The target was the PTS sugar transporter subunit IIA from Bacillota.

Target sequence: IAIVVPFVLTVMFGKKRLAPEDLYRKDIYREENPENEIDGELAVEGGLDFVAPMTGRVLDLSDVEDKVFSDRLMGDGFAIELTESDVVSPVDGIVAMTYPSKHAFGLRADSGEEILIHIGMDTVELDGKGFESFVEANQRVKKGDLLCKVDLDYVKNQGKSLVSPVIFTSGEKVKLLNKETVKENEKIIEVEG

Starting nanobody, numbered sequentially along the chain: QVQLVESGGGLVQPGGSLRLSCAASRSLSSFMAMGWYRQAPGKERESVASHRSSGIIDYADSVKGRFTISRDNAKNTVYLQMNSLKPEDTAVYYCTTVDRETIKQSWGQGTQVTVSS

Computed backbone of the complex, before any changes:
């Protein structure tokens, strides 16, 4: 019966008249990540306390060769070309996901951010060889806790890059501090909401 | 391995609309991300729209306000509603997904969209 009137469809989003799909999309996808919405009030007090999870050369995400990461298909972030074997938790939180190939770790920070650490490129193809995990899914971790040790020579000998994206899958925008290299546990980013 | 089947392409006049569909062979909850890329003749494939499992949606600047990505979890289908089409939108459009478990990207076969007077 009722045709959706233009006034209702366009006014709800402020100073512009929005098409129906824009209105519907904003209502459905407006920071609908529960963790992000909670961050608005409950997480702001402490903010994100984030340290580099790896030691190595810092790259802007747009310089990563794999377009899944460089196009930010999975979110904003950065990359580190790993030069030392240890990969540590960048946050206090929970290991939300581990992978059978041990090449990646999903974390949920106590402040609400969700972070994917993907070690190397195409390293899922190594079927866990060259990786030793020290954590399990649902395990609580503190900033600096060891997640994984990587056999750097093995990975390189298999022809895989050690460029390792770190992605905020919960939608936060990040700004790299002006560093060419970083050691694990050093400051590396400012996180913007 | 996941299969992605696009449909809904075709020939349309400038200013027209099309809705592309991408049926996935698995639940959409099994993906970290899904989206649409396009490749025009002589150009590299470029991102058009993406929908992350978190609910975050991004669009290329050239399509903002005209294209809308959406999904229907019950049908394992991702859509791209394309309005106000321009000749510059002529391309093969590809559906893509990123597997939650392996973090590998998969592609559909593509569907041709031609916008011409």
């Amino acid at each position: 019966i009722a045709i959706v009137v233009p006034f209702v469809l366009t006014v709800m989003f402020g100073k512009k008249r929005l098409a129906p799909e824009d209105l519907y999309r904003k209502d459905i996808y407006r920071e609908e990540n529960p963790e992000n919405e909670i961050d608005g009030e409950l997480a702001v007090e402490g903010g994100l306390d984030f340290v580099a999870p790896m030691t190595g050369r810092v790259l802007d995400l747009s310089d990563v060769e794999d377009k899944v990461f460089s196009d930010r298909l999975m979110g904003d972030g950065f990359a580190i070309e790993l030069t030392e074997s240890d990969v540590v938790s960048p946050v206090d939180g929970i290991v939300a996901m581990t992978y059978p190939s041990k090449h990646a770790f999903g974390l949920r920070a106590d402040s609400g951010e969700e972070i994917l650490i993907h070690i190397g490129m195409d390293t899922v193809e190594l079927d866990g060889k060259g990786f030793e995990s020290f954590v399990e899914a649902n395990q609580r971790v503190k900033k600096g806790d060891l997640l994984c040790k990587v056999d750097l020579d093995y990975v390189k000998n298999q022809g895989k890059s050690l460029v390792s994206p770190v992605i905020f899958t919960s939608g936060e925008k990040v700004k790299l501090l002006n560093k060419e290299t970083v050691k694990e546990n050093e400051k590396i980013i400012e996180v913007e909401g | 391995q996941v299969q992605l089947v696009e449909s809904g392409g075709g020939l349309v006049q400038p200013g027209g609309s099309l809705r592309l569909s991408c049926a996935a062979s698995r639940s959409l909850s099994s993906f970290m991300a899904m989206g649409w890329y396009r490749q025009a003749p002589g150009k590299e494939r470029e991102s058009v729209a993406s929908h992350r499992s978190s609910g975050i949606i991004d669009y290329a600047d050239s399509v903002k306000g005209r294209f809308t990505i959406s999904r229907d979890n019950a049908k394992n289908t991702v859509y791209l509603q394309m309005n106000s089409l321009k000749p510059e939108d002529t391309a093969v459009y590809y559906c893509t997904t990123v597997d939650r478990e392996t973090i590998k990207q998969s592609w559909g076969q593509g569907t041709q969209v031609t916008v011409s007077s």

All structures and outcomes below were computed rather than measured, and real binding may differ from these predictions.

The first mutant carried glutamine in place of Ile103 in the binder's CDR3, where the isoleucine had packed against target Met74, Tyr99, Leu116 and His118. The modelled interface improved, and this mutant became the template. In a shifted pose, Gln103 kept the Met74 and His118 contacts and formed a hydrogen bond to the target's His103, while binder Lys104 moved its packing from target Val124 to Glu125. A side chain with a nonpolar stem and a polar tip probably suited this mix of methionine and histidines.

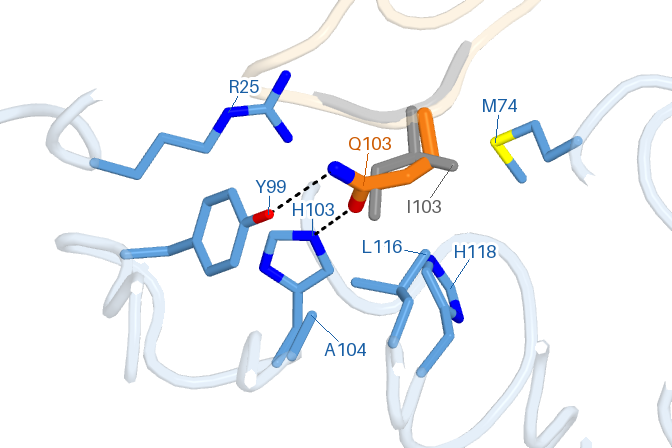
Glutamine (orange) in place of binder Ile103 (gray, overlaid on the new pose), with target residues in blue, including Met74, His103 and His118. The close-ups each come from a single predicted structure, whose polar contacts are dashed; the text goes by what most predictions agree on, which may be fewer bonds.

Histidine was then tried in place of binder Gln103, the hydrogen-bond partner of target His103. This mutant was a poorer predicted binder. The ring packed against target Met74, Tyr99, Leu116 and His118 and hydrogen-bonded to His118, but the bond to target His103 was gone, and binder Met32 lost contact with Leu116. The choice of polar partner appeared to matter more than broader packing.

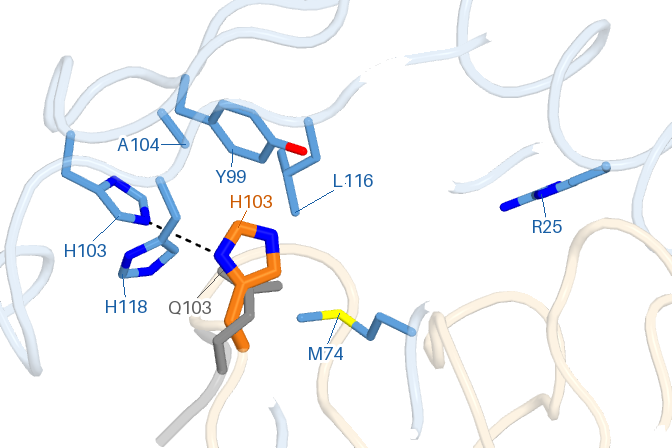
Histidine in place of binder Gln103, with target Met74, Tyr99, His103, Leu116 and His118.

Another CDR3 mutant had asparagine in place of Arg100, which only grazed target Tyr99. Predicted binding was essentially unchanged, and the template was retained. Asn100 was just as marginal a neighbour of Tyr99, suggesting that the arginine's length and charge had contributed little.

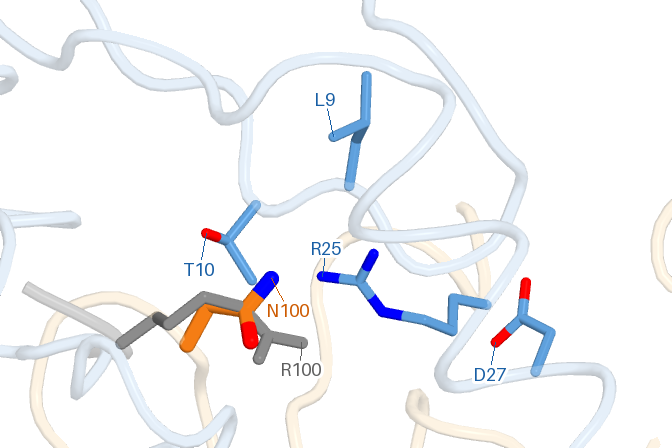
Asparagine in place of binder Arg100, with target Leu9, Thr10, Arg25 and Asp27.

Glutamine was introduced in place of Val98, a CDR3 residue that rested on target Val68, Leu73 and Met74. The mutant was predicted to bind far worse. No reliable pose emerged, so its contacts could not be assigned. A longer, polar side chain was probably hard to accommodate against three hydrophobic residues that offered its amide no side-chain partner.

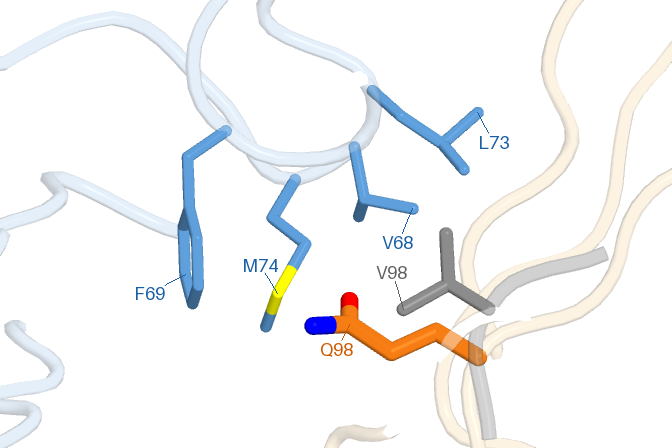
Glutamine in place of binder Val98, with target Val68, Phe69, Leu73 and Met74.

In CDR1, valine was put in place of Ala33, which in the template made only faint contact with target Leu73 and Met74. The result was a better predicted binder, and it became the template, now carrying Val33 and Gln103. Valine packed against both loop residues, although in the adjusted pose binder Met32 lost target Leu116 and binder Val98 lost Leu73. The two added methyl groups probably closed a gap that alanine was too small to fill.

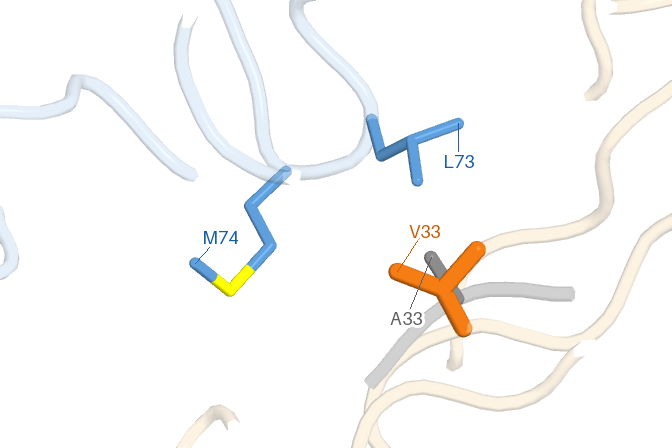
Valine in place of binder Ala33, with target Leu73 and Met74.

The next mutant had tryptophan in place of binder Arg100, which at this stage brushed target Asp27 and Tyr99. The modelled interface deteriorated, and the substitution was dropped. Trp100 packed against target Pro20 and Met97, and the pose shifted. These added contacts did not explain the decline, though accommodating the bulky ring may have displaced the binder from a better position.

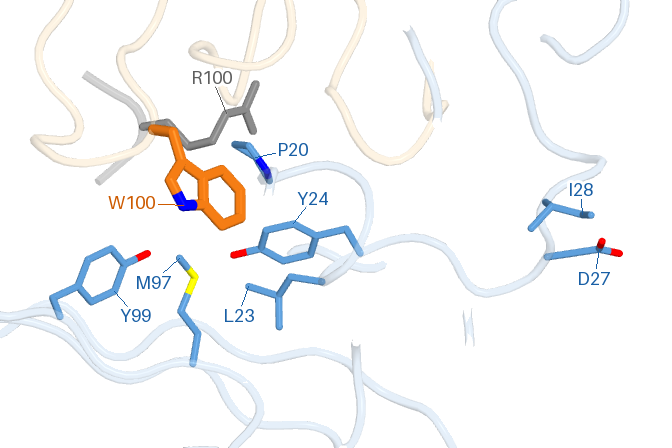
Tryptophan in place of binder Arg100, with target residues including Pro20, Asp27, Met97 and Tyr99.

CDR2 received asparagine in place of Ser53, which lay against target Tyr24. This mutant was predicted to bind about as well as the template and was not adopted. Asn53 had no persistent contact with the target, so the serine's contact with Tyr24 was apparently dispensable.

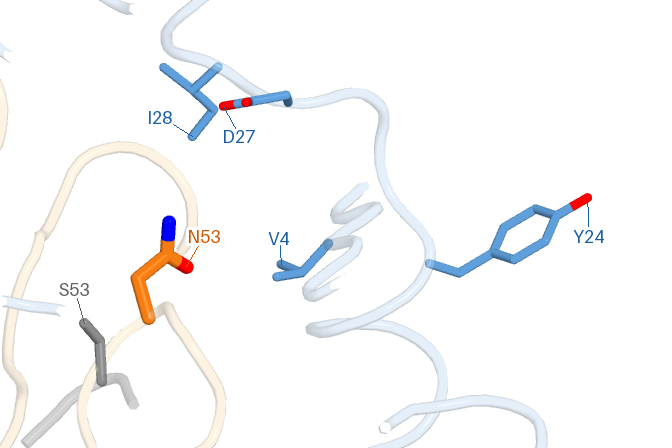
Asparagine in place of binder Ser53, with target Val4, Tyr24, Asp27 and Ile28.

Asparagine was also examined in place of binder Gln103, which packed against target Met74 and His118 and hydrogen-bonded to target His103. A much poorer predicted binder resulted. Asn103 kept only the His118 contact. It has the same amide as glutamine but one methylene fewer, and probably lacked the reach to engage Met74 and the target's His103.

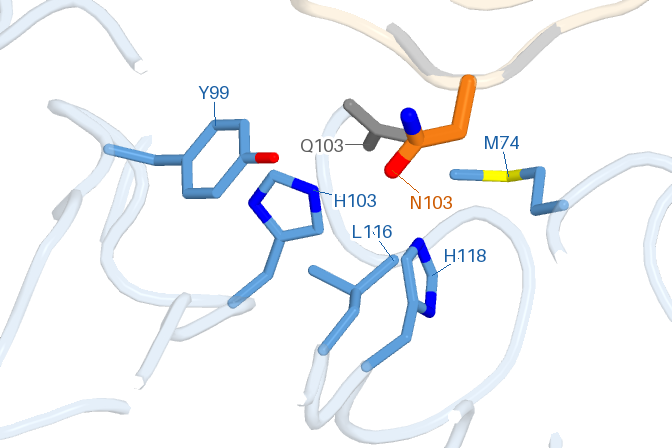
Asparagine in place of binder Gln103, overlaid with target Met74, Tyr99, His103, Leu116 and His118.

A further CDR3 mutant carried aspartate in place of Glu101, which was only loosely associated with target Tyr99 and His103. The modelled interface neither improved nor deteriorated appreciably, and glutamate was kept. Asp101 made the same glancing contacts. Shortening an acidic side chain presumably cost little where it had no firm partner.

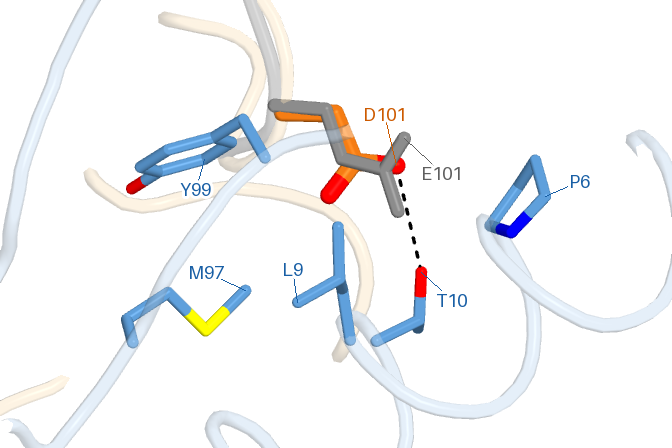
Aspartate in place of binder Glu101, overlaid with target residues including Met97 and Tyr99.

Histidine was put in place of Ser29, a CDR1 residue that scarcely reached target Tyr24. Predicted binding stayed about level, leaving the template as it was. His29 found no lasting contact, consistent with a position at the fringe of the interface.

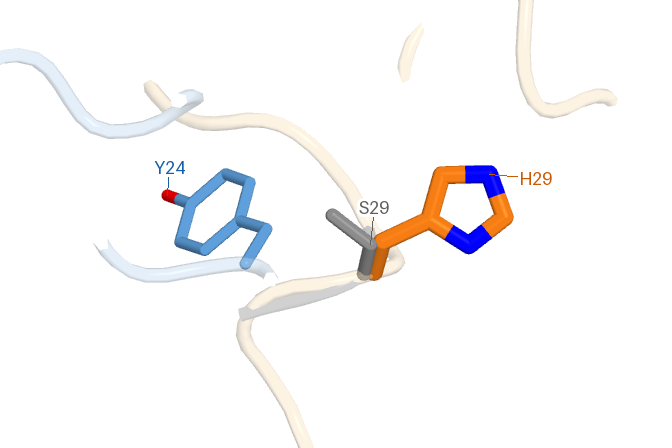
Histidine in place of binder Ser29, overlaid with target Tyr24.

The following mutant had phenylalanine in place of Thr102, a CDR3 residue packed against target Val124. Here the modelled interface deteriorated sharply. Phe102 still touched Val124, but the pose shifted and binder Lys104 no longer packed against Glu125, on the same target helix. The aromatic ring may have been too large to let this stretch of CDR3 lie close to the helix.

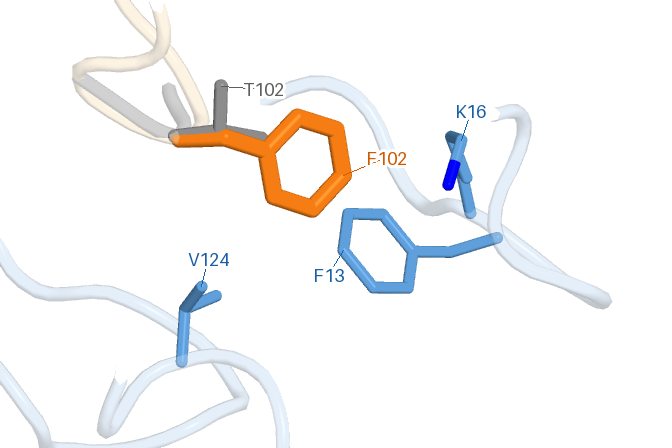
Phenylalanine in place of binder Thr102, overlaid with target Phe13, Lys16 and Val124.

Leucine was tested in place of binder Gln103, whose partners remained target Met74, His103 and His118. This mutant was predicted to bind much worse than the template. Leu103 packed against the target strand at Leu116 and His118, but it lost Met74 and could not hydrogen-bond to His103. Binder Val33 also lost Met74 as the pose moved. Hydrophobic contact with the strand apparently could not make up for these losses. Of the five residues seen at this position, only glutamine bonded to the target's His103, which probably accounted for its advantage.

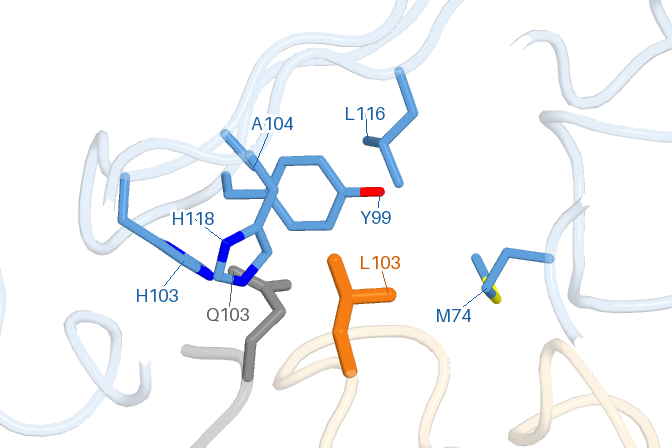
Leucine in place of binder Gln103, with target Met74, Tyr99, His103, Leu116 and His118.

Another CDR1 mutant had asparagine in place of Val33, which packed against target Leu73 and Met74. It was a comparable predicted binder, and valine was carried forward. Asn33 gave up Met74 but packed against Leu73 and hydrogen-bonded to its backbone, while binder Val98 regained contact with Leu73. The polar bond and restored contact seemed to offset the lost packing. The position thus appeared to reward a side chain large enough to engage the loop, whether or not it was hydrophobic.

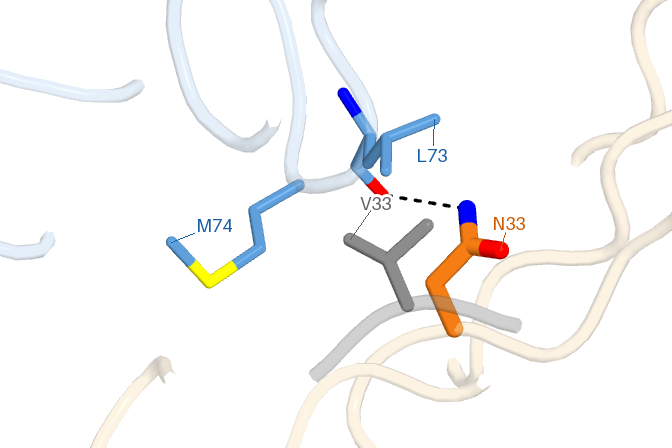
Asparagine in place of binder Val33, with target Leu73 and Met74.

Leucine was introduced in place of Gln105, a CDR3 residue lying against target Val68. The mutant was predicted to bind better and became the template, adding Leu105 to Val33 and Gln103. Leucine kept the Val68 contact, and in the shifted pose two binder framework residues gained packing, Tyr37 against target Asp71 and Trp107 against Lys67. A nonpolar side chain was probably a better match for the valine and may have let the framework settle closer to this helix.

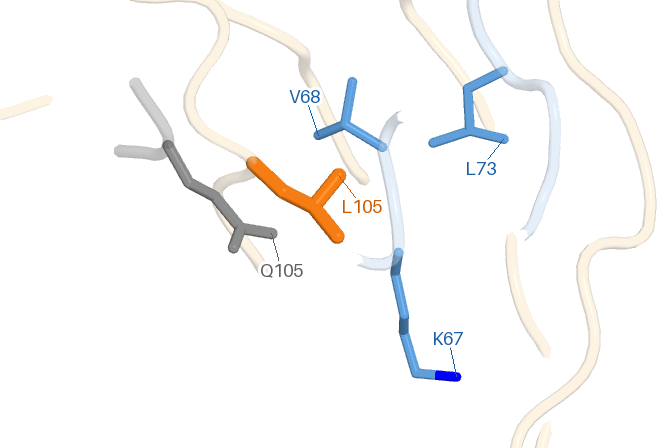
Leucine in place of binder Gln105, with target Lys67, Val68 and Leu73.

Glutamate was tried in place of binder Arg100, now in only slight contact with target Met97 and Tyr99. The modelled interface was little changed, and arginine was retained. Glu100 packed against target Arg25, though no salt bridge was seen. Tolerance of both charge reversal and the earlier asparagine suggested that charge mattered little here.

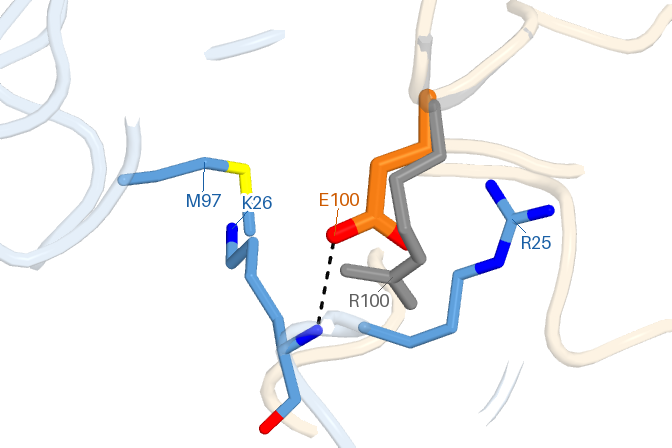
Glutamate in place of binder Arg100, overlaid with target Arg25, Lys26 and Met97.

The best design overall carried valine in place of Ala33, glutamine in place of Ile103 and leucine in place of Gln105. It was a far better predicted binder than the starting nanobody, and its interface was modelled with confidence.

Final sequence: QVQLVESGGGLVQPGGSLRLSCAASRSLSSFMVMGWYRQAPGKERESVASHRSSGIIDYADSVKGRFTISRDNAKNTVYLQMNSLKPEDTAVYYCTTVDRETQKLSWGQGTQVTVSS

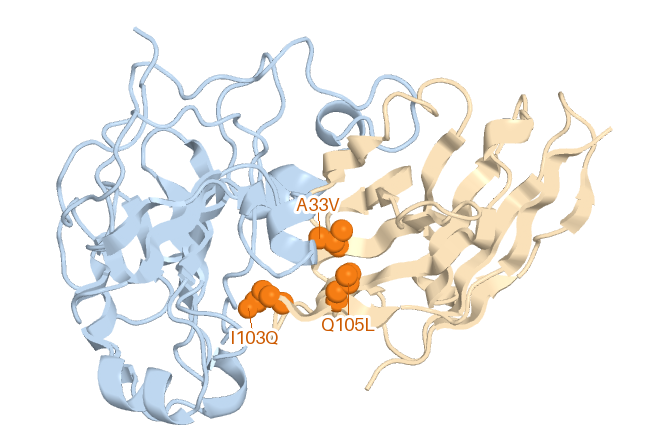
The final complex, with the target in pale blue, the binder in pale orange and the substituted side chains as orange spheres.

Overall, the predictions favored a binder that covered the target's hydrophobic Val68, Leu73 and Met74 and matched the polar groups beside them. Against Val68 they favored nonpolar side chains, valine at binder position 98 and leucine at 105. Position 33 needed more than alanine to engage the Leu73–Met74 loop, with valine and asparagine serving similarly. Position 103 favored glutamine, which could both pack against Met74 and His118 and hydrogen-bond to target His103. At position 102, the small threonine was preferred over phenylalanine beside target Val124.

Several binder residues that were never substituted also supported the final model. Met32 and Arg52 packed against target Met74, with Arg52 bonding to its backbone, and Ile56 rested on Ser170. Tyr37 hydrogen-bonded to target Asp71, Trp107 lay against Lys67, and Lys104 formed salt bridges with Asp122 and Glu125.

The predictions weighed most heavily against glutamine at binder position 98, phenylalanine at 102, and asparagine or leucine at 103, and also disfavored histidine at 103 and tryptophan at 100. The other substitutions at the peripheral positions 29, 53, 100 and 101 made little difference, so the favored route was a close fit of size and polarity at the centre of the interface, without added bulk at its edge.